Side-chain swaps in a nanobody against a bacterial AP2 domain-containing protein

The most distinctive residue of this site is an arginine in a loop, next to a lysine and just ahead of a strand carrying two threonines. It belongs to the target, a bacterial AP2 domain-containing protein, against which a 118-residue nanobody was varied by script. Every effect on binding described here was estimated from computed structures, and none has been tested in an experiment.

Target sequence: MDSLIHEFAKQIRDADGHLYKARVLGRQRGDGTWIGWIEFSPRGTGGVVRRTKRETTQPSRNALRYWASGVQQTYLEGALERALHA

Starting nanobody: QVQLVESGGGLVQPGGSLRLSCVDSRSLVSYNAPNWYRQAPGKERELVAALDLYGPPAYADSVKGRFTISRDNAKNTVYLQMRDLKPEDTAVYYCNLEDPDSDELGPWGQGTQVTVSS

Computed backbone of the complex, before any changes:
């Protein structure tokens, strides 16, 4: 099951000006490692939630949370582009 | 058919260094996320280092500050630089190239043995 790892306070805008809320989701794999990806939820009505492919592999849930807390705005900009153009 | 070949292991004294290499015959190093795992006798295989496609590397707590994962896309090679080696680092080391579209682990190659004698 997918777990909510982190919600970003700052929102992010795509090249067309659409605004999104971002959050990190994660899941534990059979070997105990954790994978994480980023979900972008559009603000307002009518938008479709967009997701990246796997962005990170971490040794534990706490490591994934730490990774997520260190994600900078410039990383999120790249991730949004990956989610939109996947 | 084995797609990844690990090398560079050996016998080393505590405090020594080794550099492991992993060559991908399919030339997919730049498109997948390289990882290093290790397995000591009687223990489960564990993640040692992961080099994400777009972010910084991640390390197991037991190796942070001592090991560095890197890659050379021109040579289709992934590296694990190990410094300040300790007896608990003794294990067979395996590389893996994780497809971002798949959560599946493996298949695994033969690995390369690292032995740190105290």
């Amino acid at each position: 099951m997918d777990s909510l790892i982190h919600e970003f306070a700052k929102q992010i805008r795509d090249a067309d000006g659409h605004l999104y809320k971002a959050r990190v989701l994660g899941r534990q794999r059979g070997d105990g490692t954790w994978i994480g990806w980023i979900e972008f939820s559009p603000r307002g009505t009518g938008g479709v939630v967009r997701r990246t492919k796997r962005e990170t592999t971490q040794p534990s849930r706490n490591a994934l949370r730490y990774w997520a807390s260190g994600v900078q705005q410039t990383y999120l900009e790249g991730a949004l582009e990956r989610a939109l153009h996947a | 058919q084995v797609q990844l070949v690990e090398s560079g292991g050996g016998l080393v004294q505590p405090g020594g260094s080794l550099r492991l290499s992993c060559v991908d015959s399919r030339s997919l190093v730049s498109y997948n996320a390289p990882n290093w795992y290790r397995q000591a006798p009687g223990k489960e295989r564990e993640l040692v280092a992961a080099l994400d496609l777009y972010g910084p590397p991640a390390y197991a707590d037991s190796v942070k500050g001592r090991f560095t994962i890197s890659r050379d896309n021109a040579k289709n090679t992934v590296y694990l630089q190990m410094r300040d080696l300790k007896p608990e680092d003794t294990a067979v080391y395996y590389c893996n190239l994780e497809d971002p579209d798949s959560d599946e682990l493996g298949p695994w190659g033969q690995g390369t043995q690292v032995t740190v004698s105290s």

Numbering runs sequentially along each chain and follows no antibody scheme. Each step was made on the best design so far, called the reference, and compared with it.

Step 1 was D52E in CDR2, where the binder's Asp52 lay against target Thr56 and hydrogen bonded to it and to the backbone of Thr57. The variant ranked far lower than the starting design and could not be placed on the target with confidence. Since the charge was unchanged, the likely problem was reach: one extra methylene can carry a carboxylate past its partners.

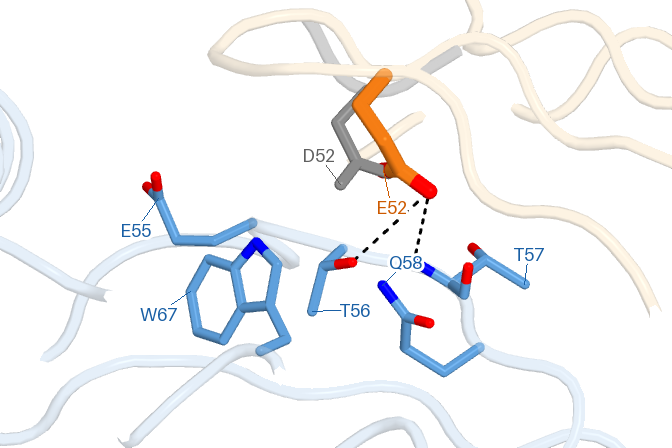
The D52E swap near target Thr56 and Thr57, with the old side chain in gray, the new one in orange and target residues in blue. These views use one predicted model apiece and draw its polar contacts as dashes; the text counts only contacts that most of the models share.

Step 2 combined Y54P in CDR2 with E98K in CDR3. The binder's Tyr54 had rested against the target's helical residues Tyr75 and Arg82, while Glu98 formed salt bridges with target Arg29 and Arg54 (the loop arginine) and a hydrogen bond to Thr57. The calculation strongly disfavored the pair, and no reliable complex emerged. A lysine facing two arginines and the loss of an aromatic ring are both plausible causes.

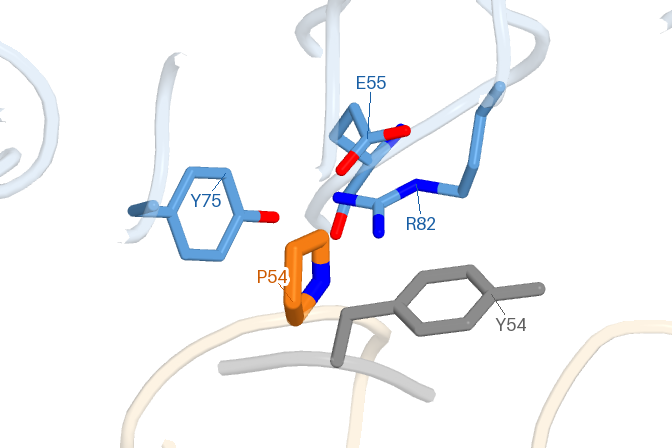
Y54P, with the variant laid onto the earlier design's pose, beside target Glu55, Tyr75 and Arg82.

Step 3 made two CDR3 swaps, D103A and L105Y. Asp103 had formed salt bridges with target Arg27 and Arg54, and Leu105 had leaned on target Arg29 and Asp31. This design ranked lower. Ala103 made only a backbone hydrogen bond to Arg29. Tyr105 kept the leucine's neighbors and hydrogen bonded to Asp31, but the binder's framework Tyr37 lost its own bond to that aspartate, and Pro100 left target Lys53. The new bonds apparently did not repay the losses.

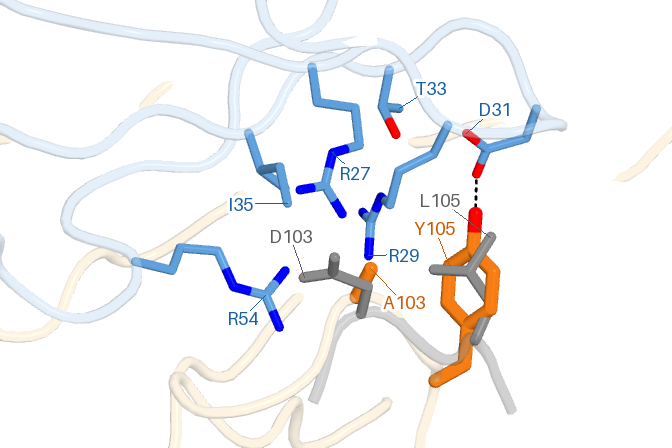
D103A and L105Y among target Arg27, Arg29, Asp31 and Arg54.

Step 4 paired Y54S with S102N, replacing the ring that met target Tyr75 and Arg82 and a CDR3 serine whose backbone bonded to target Arg54. It ranked far below the reference, with no trustworthy binding geometry. Serine is probably too short to stand in for the tyrosine, though the asparagine may also have disturbed CDR3.

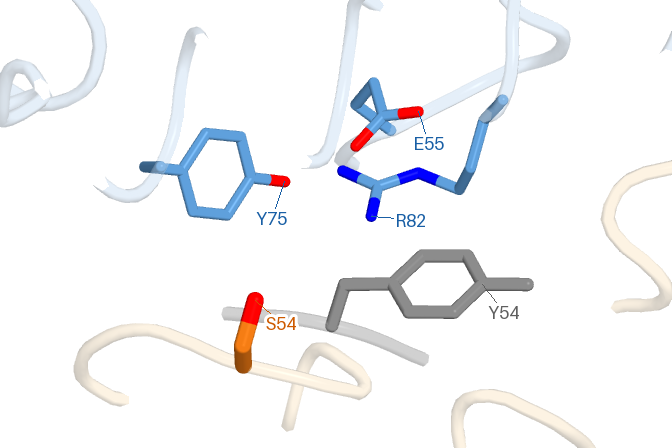
Y54S beside target Glu55, Tyr75 and Arg82.

Step 5 was D99S alone, at a CDR3 position that hydrogen bonded to target Arg54 through its backbone. The calculation favored it, and it became the reference. Ser99 kept that bond, and the binder's Asp103 gained a backbone hydrogen bond to target Arg29. A small, neutral side chain may have let this very acidic loop settle better against the target.

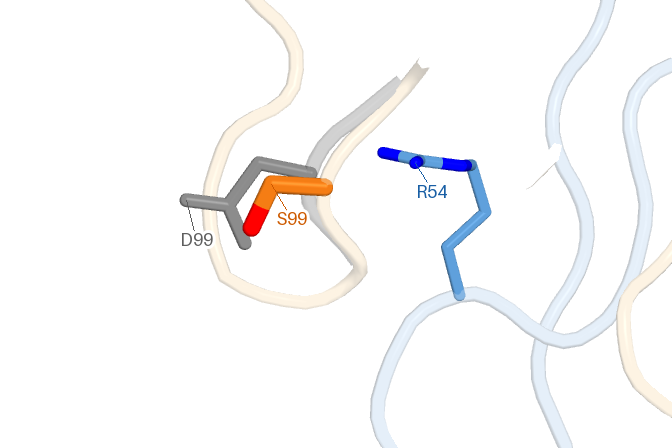
D99S next to target Arg54.

Step 6 brought in N32S and L105I. Asn32 in CDR1 had no lasting contact with the target, and Leu105 sat against target Arg29 and Asp31. The design ranked higher, so both swaps were carried forward. Ser32 likewise had no steady partner, and Ile105 kept the same two. Elsewhere, binder Tyr37 closed onto target Asp31, Ala50 met target Thr57, and Pro100 formed a backbone-to-backbone hydrogen bond with target Arg54. In exchange, Pro100 left target Lys53, and Glu98 lost its Thr57 bond and its close packing with Arg54. This suggests a shift in how the binder was seated, for which neither swap can be credited alone.

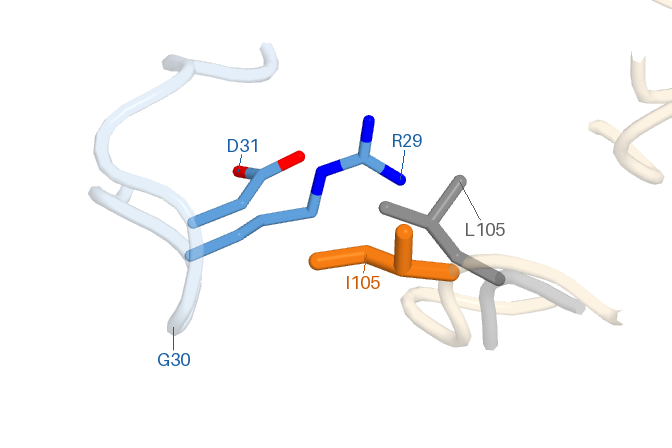
L105I against target Arg29, Gly30 and Asp31.

Step 7 tried S99D with I105P, changing the serine whose backbone held target Arg54 and the isoleucine over Arg29 and Asp31. The combination was computed to be highly unfavorable. Asp99 kept the backbone bond, but Pro105 only grazed its neighbors, and the contacts gained in step 6 disappeared. Undoing step 5 probably cost something, and proline may have added to that by constraining the backbone and covering less surface.

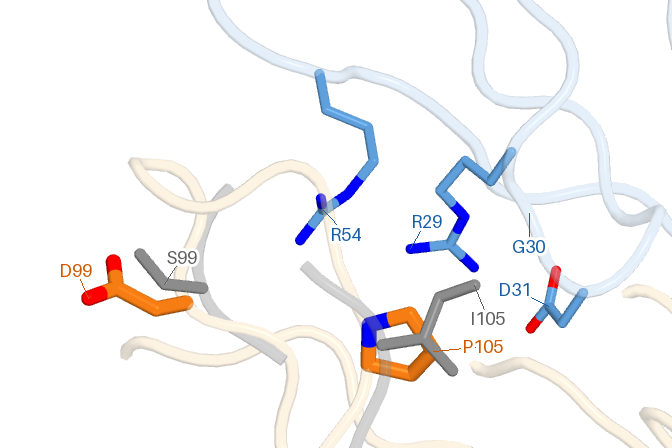
I105P and S99D with target Arg29, Gly30, Asp31 and Arg54.

Step 8, Y54G, removed the binder side chain that lay against target Tyr75 and Arg82. The variant ranked far lower, and its position on the target became uncertain. With no second swap involved, this pointed to the tyrosine as an anchor, although glycine's flexibility could also have loosened CDR2.

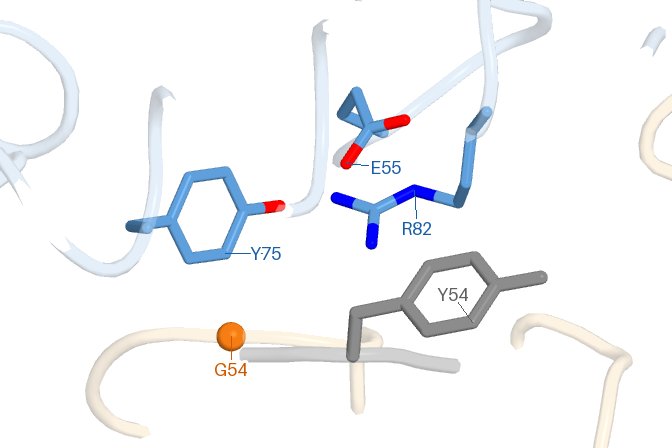
Y54G near target Glu55, Tyr75 and Arg82.

Step 9 put glutamine in place of the same tyrosine, Y54Q, again facing target Tyr75 and Arg82. This too was strongly disfavored by the calculation. Gln54 still touched both residues, so the list of partners does not explain the drop. Presumably a broad, rigid ring offers an aromatic neighbor and a guanidinium group better packing than a flexible amide can.

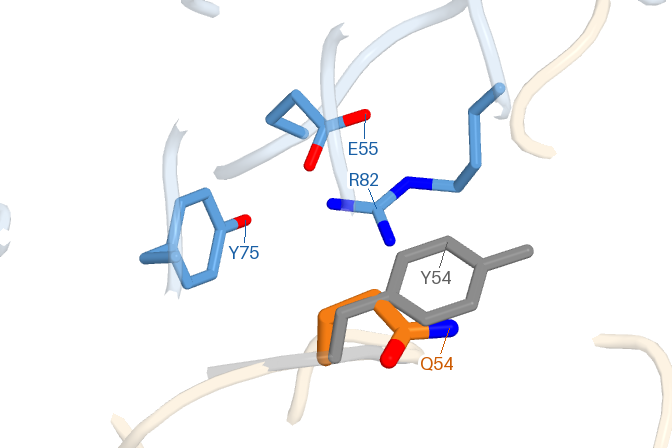
Y54Q facing target Glu55, Tyr75 and Arg82.

Step 10 was S99Y, where the serine's only contact had been its backbone bond to target Arg54. It ranked below the reference. That bond survived, and binder Glu98 and Pro100 regained their packing with target Arg54 and Lys53. However, binder Asp101 lost its salt bridge to Lys53, and Tyr37 and Ala50 lost their packing with target Asp31 and Thr57. Bulk here seems to have rearranged the loop, leaving serine the best of the three residues tried.

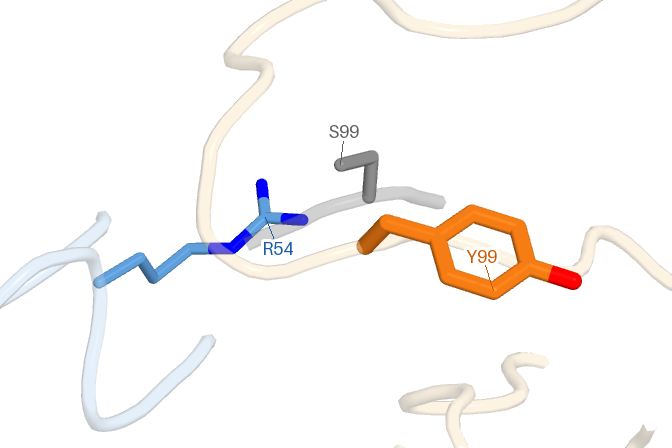
S99Y next to target Arg54.

Step 11 introduced G55R in CDR2, where the glycine had only brushed target Tyr75. The result ranked far lower. Arg55 nonetheless reached target Trp67, Gly70, Val71 and Tyr75, hydrogen bonding to the backbones of the first two. Other bonds formed as well, but binder Asp52 lost its hold on the backbone of target Thr57, Pro100 lost its bond to target Arg54, and Tyr37 lost packing with Asp31. Making room for the arginine may have pulled the binder out of register.

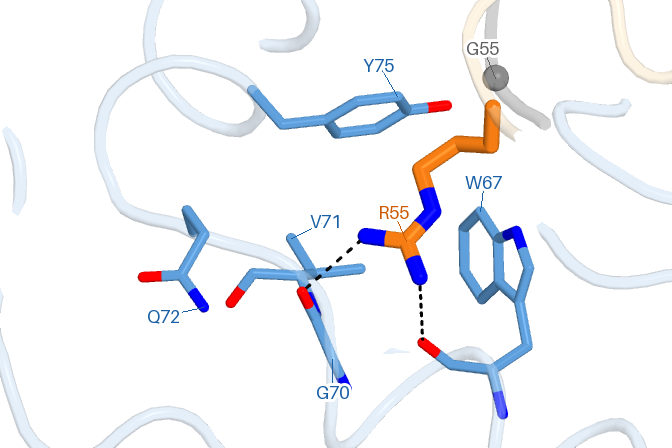
G55R among target Trp67, Gly70, Val71 and Tyr75.

Step 12 combined G55M with E104Q. Both original residues were marginal to the interface, Gly55 near target Tyr75 and Glu104 near target Arg29 and Arg54. The calculation disfavored this design by a wide margin. Met55 covered the same patch as the arginine had, and Gln104 just reached Arg29. Despite some gains elsewhere, binder Tyr37, Ala50 and Asp52 lost packing with target Asp31, Thr57 and Thr56, respectively. Both results at position 55 fit a need for glycine's small size or backbone freedom, though the lost charge at 104 may have contributed here.

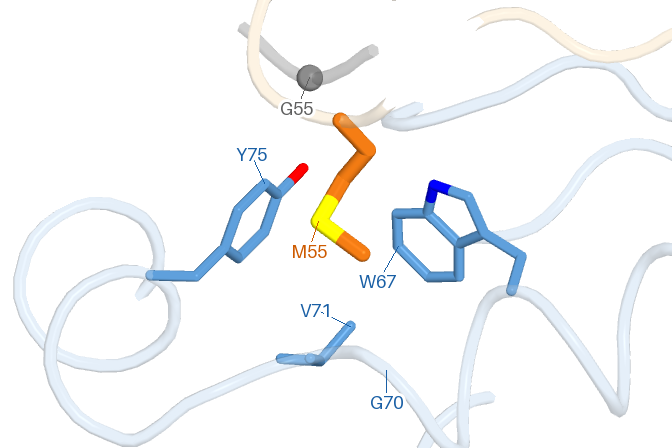
G55M among target Trp67, Gly70, Val71 and Tyr75.

Step 13 made Y54R and P100N, replacing the ring against target Tyr75 and Arg82 and the proline bonded to the backbone of target Arg54. The variant ranked lower. The binder's new arginine kept both of the tyrosine's partners but put a positive charge close to Arg82, a likely penalty. Asn100 retained the backbone bond and added packing with target Lys53 and Arg54. The drop was milder than in the earlier steps that replaced Tyr54, which could reflect either arginine's flat guanidinium group or help from Asn100.

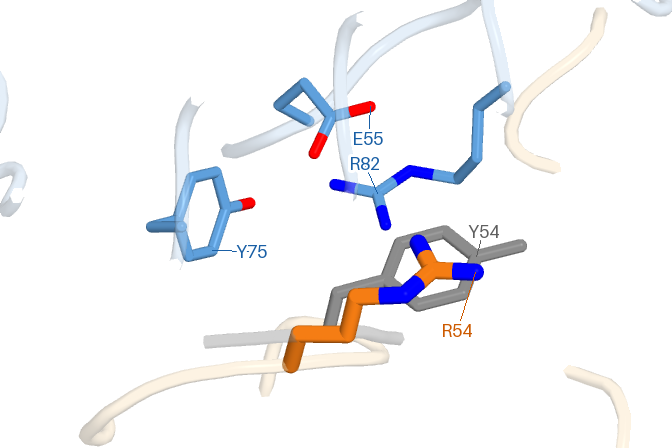
Y54R beside target Glu55, Tyr75 and Arg82.

Step 14 joined P34T in CDR1 with D103F. Pro34 had no persistent target contact, while Asp103 had a salt bridge to target Arg27, a backbone bond to Arg29 and contact with Ile35. The pair was computed to be favorable and became the reference. Thr34 made no steady contact, but Phe103 lay against target Arg27, Ile35 and Trp37. Binder Asp52 traded its hydrogen bond to target Thr56 for another to Thr57 and touched Glu55, Ile105 reached target Gly30, and Ser99 lost its bond to target Arg54. Covering a partly hydrophobic patch with a ring was plausibly worth more than the salt bridge, although an indirect effect of Thr34 cannot be excluded.

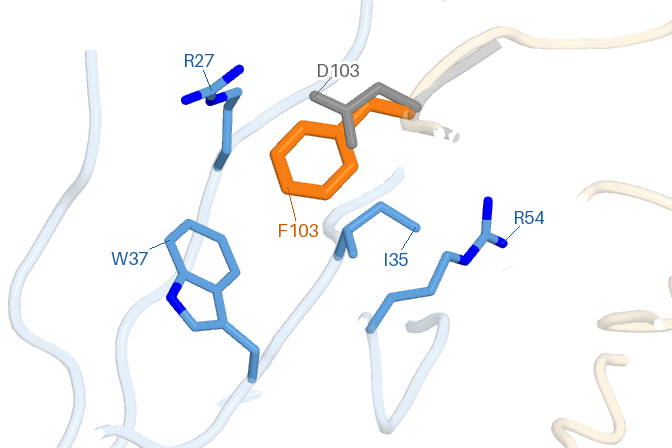
D103F with target Arg27, Ile35, Trp37 and Arg54.

Step 15 was D52F, at the aspartate that now touched target Glu55 and Thr56 and hydrogen bonded to Thr57. It ranked far below the reference. Phe52 rested on both threonines without hydrogen bonding, and binder Ala50 lost contact with Thr57. Together with D52E, this suggests that the target strand needs a partner that is both short and able to accept hydrogen bonds.

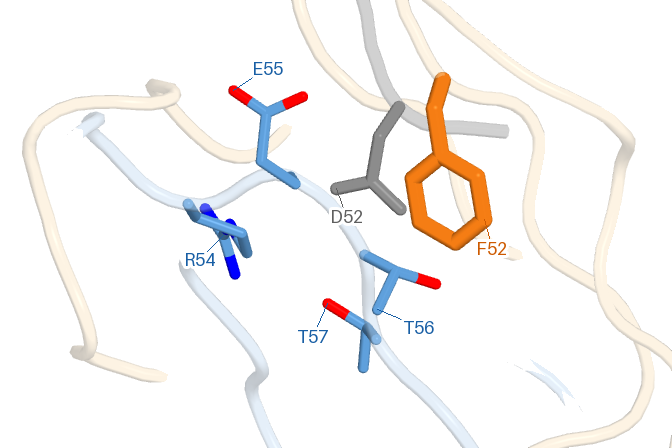
D52F along target Arg54, Glu55, Thr56 and Thr57.

Step 16 changed two CDR2 tyrosines through Y54F and Y59P. Tyr54 had contacted target Tyr75 and Arg82, whereas Tyr59 only skimmed target Pro59. The calculation heavily disfavored the pair. Phe54 kept Arg82 but lost Tyr75, and the binder's new proline had no stable contact. The hydroxyl of Tyr54 may matter, but proline could equally have distorted the binder's backbone, and this step cannot separate the two.

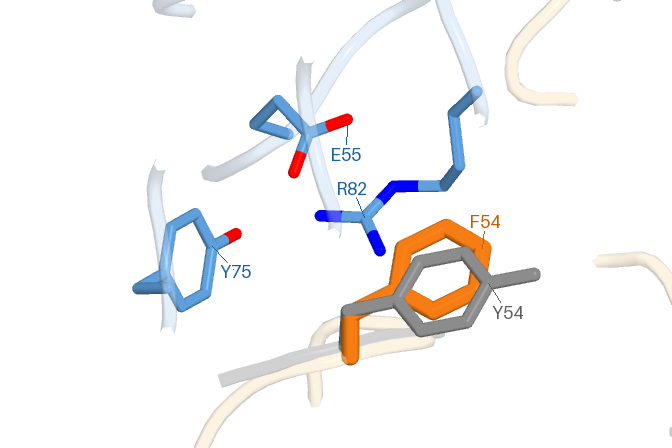
Y54F near target Glu55, Tyr75 and Arg82.

The best design overall came from step 14 and carried N32S, P34T, D99S, D103F and L105I. It ranked far higher than the start, and its interface was predicted with confidence.

Final nanobody: QVQLVESGGGLVQPGGSLRLSCVDSRSLVSYSATNWYRQAPGKERELVAALDLYGPPAYADSVKGRFTISRDNAKNTVYLQMRDLKPEDTAVYYCNLESPDSFEIGPWGQGTQVTVSS

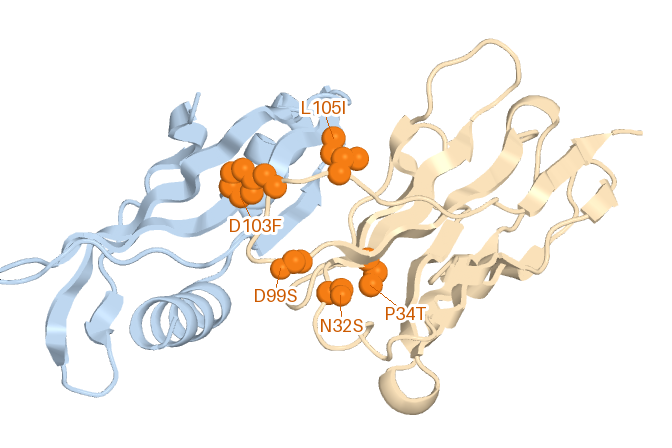
The whole final complex, with the target in pale blue, the binder in pale orange and the side chains that differ from the start as orange spheres.

For this target, the predictions favor a CDR2 with a short hydrogen-bonding aspartate at 52 against the Glu55 to Thr57 strand, a tyrosine at 54 against target Tyr75 and Arg82, and a glycine at 55. In CDR3 they favor a small neutral residue at 99 and retain Glu98 paired with target Arg29 and Arg54, Asp101 paired with Lys53, and backbone bonds from positions 100 and 102 to Arg54. They also favor an aromatic ring at 103 over target Arg27, Ile35 and Trp37, and a branched aliphatic residue at 105 over Arg29 to Asp31, though each arrived together with a CDR1 swap. Binder Tyr37, Leu47 and Ala50 complete the modeled interface and were never varied.

The predictions argue against lengthening residue 52, replacing Tyr54, or adding bulk at 55 or 99. Less directly, from paired swaps, they also argue against a positive charge at 98 and new prolines in CDR2 or CDR3. Extra contacts alone were a poor guide, since several variants gained them while disturbing the existing interface and ranked lower.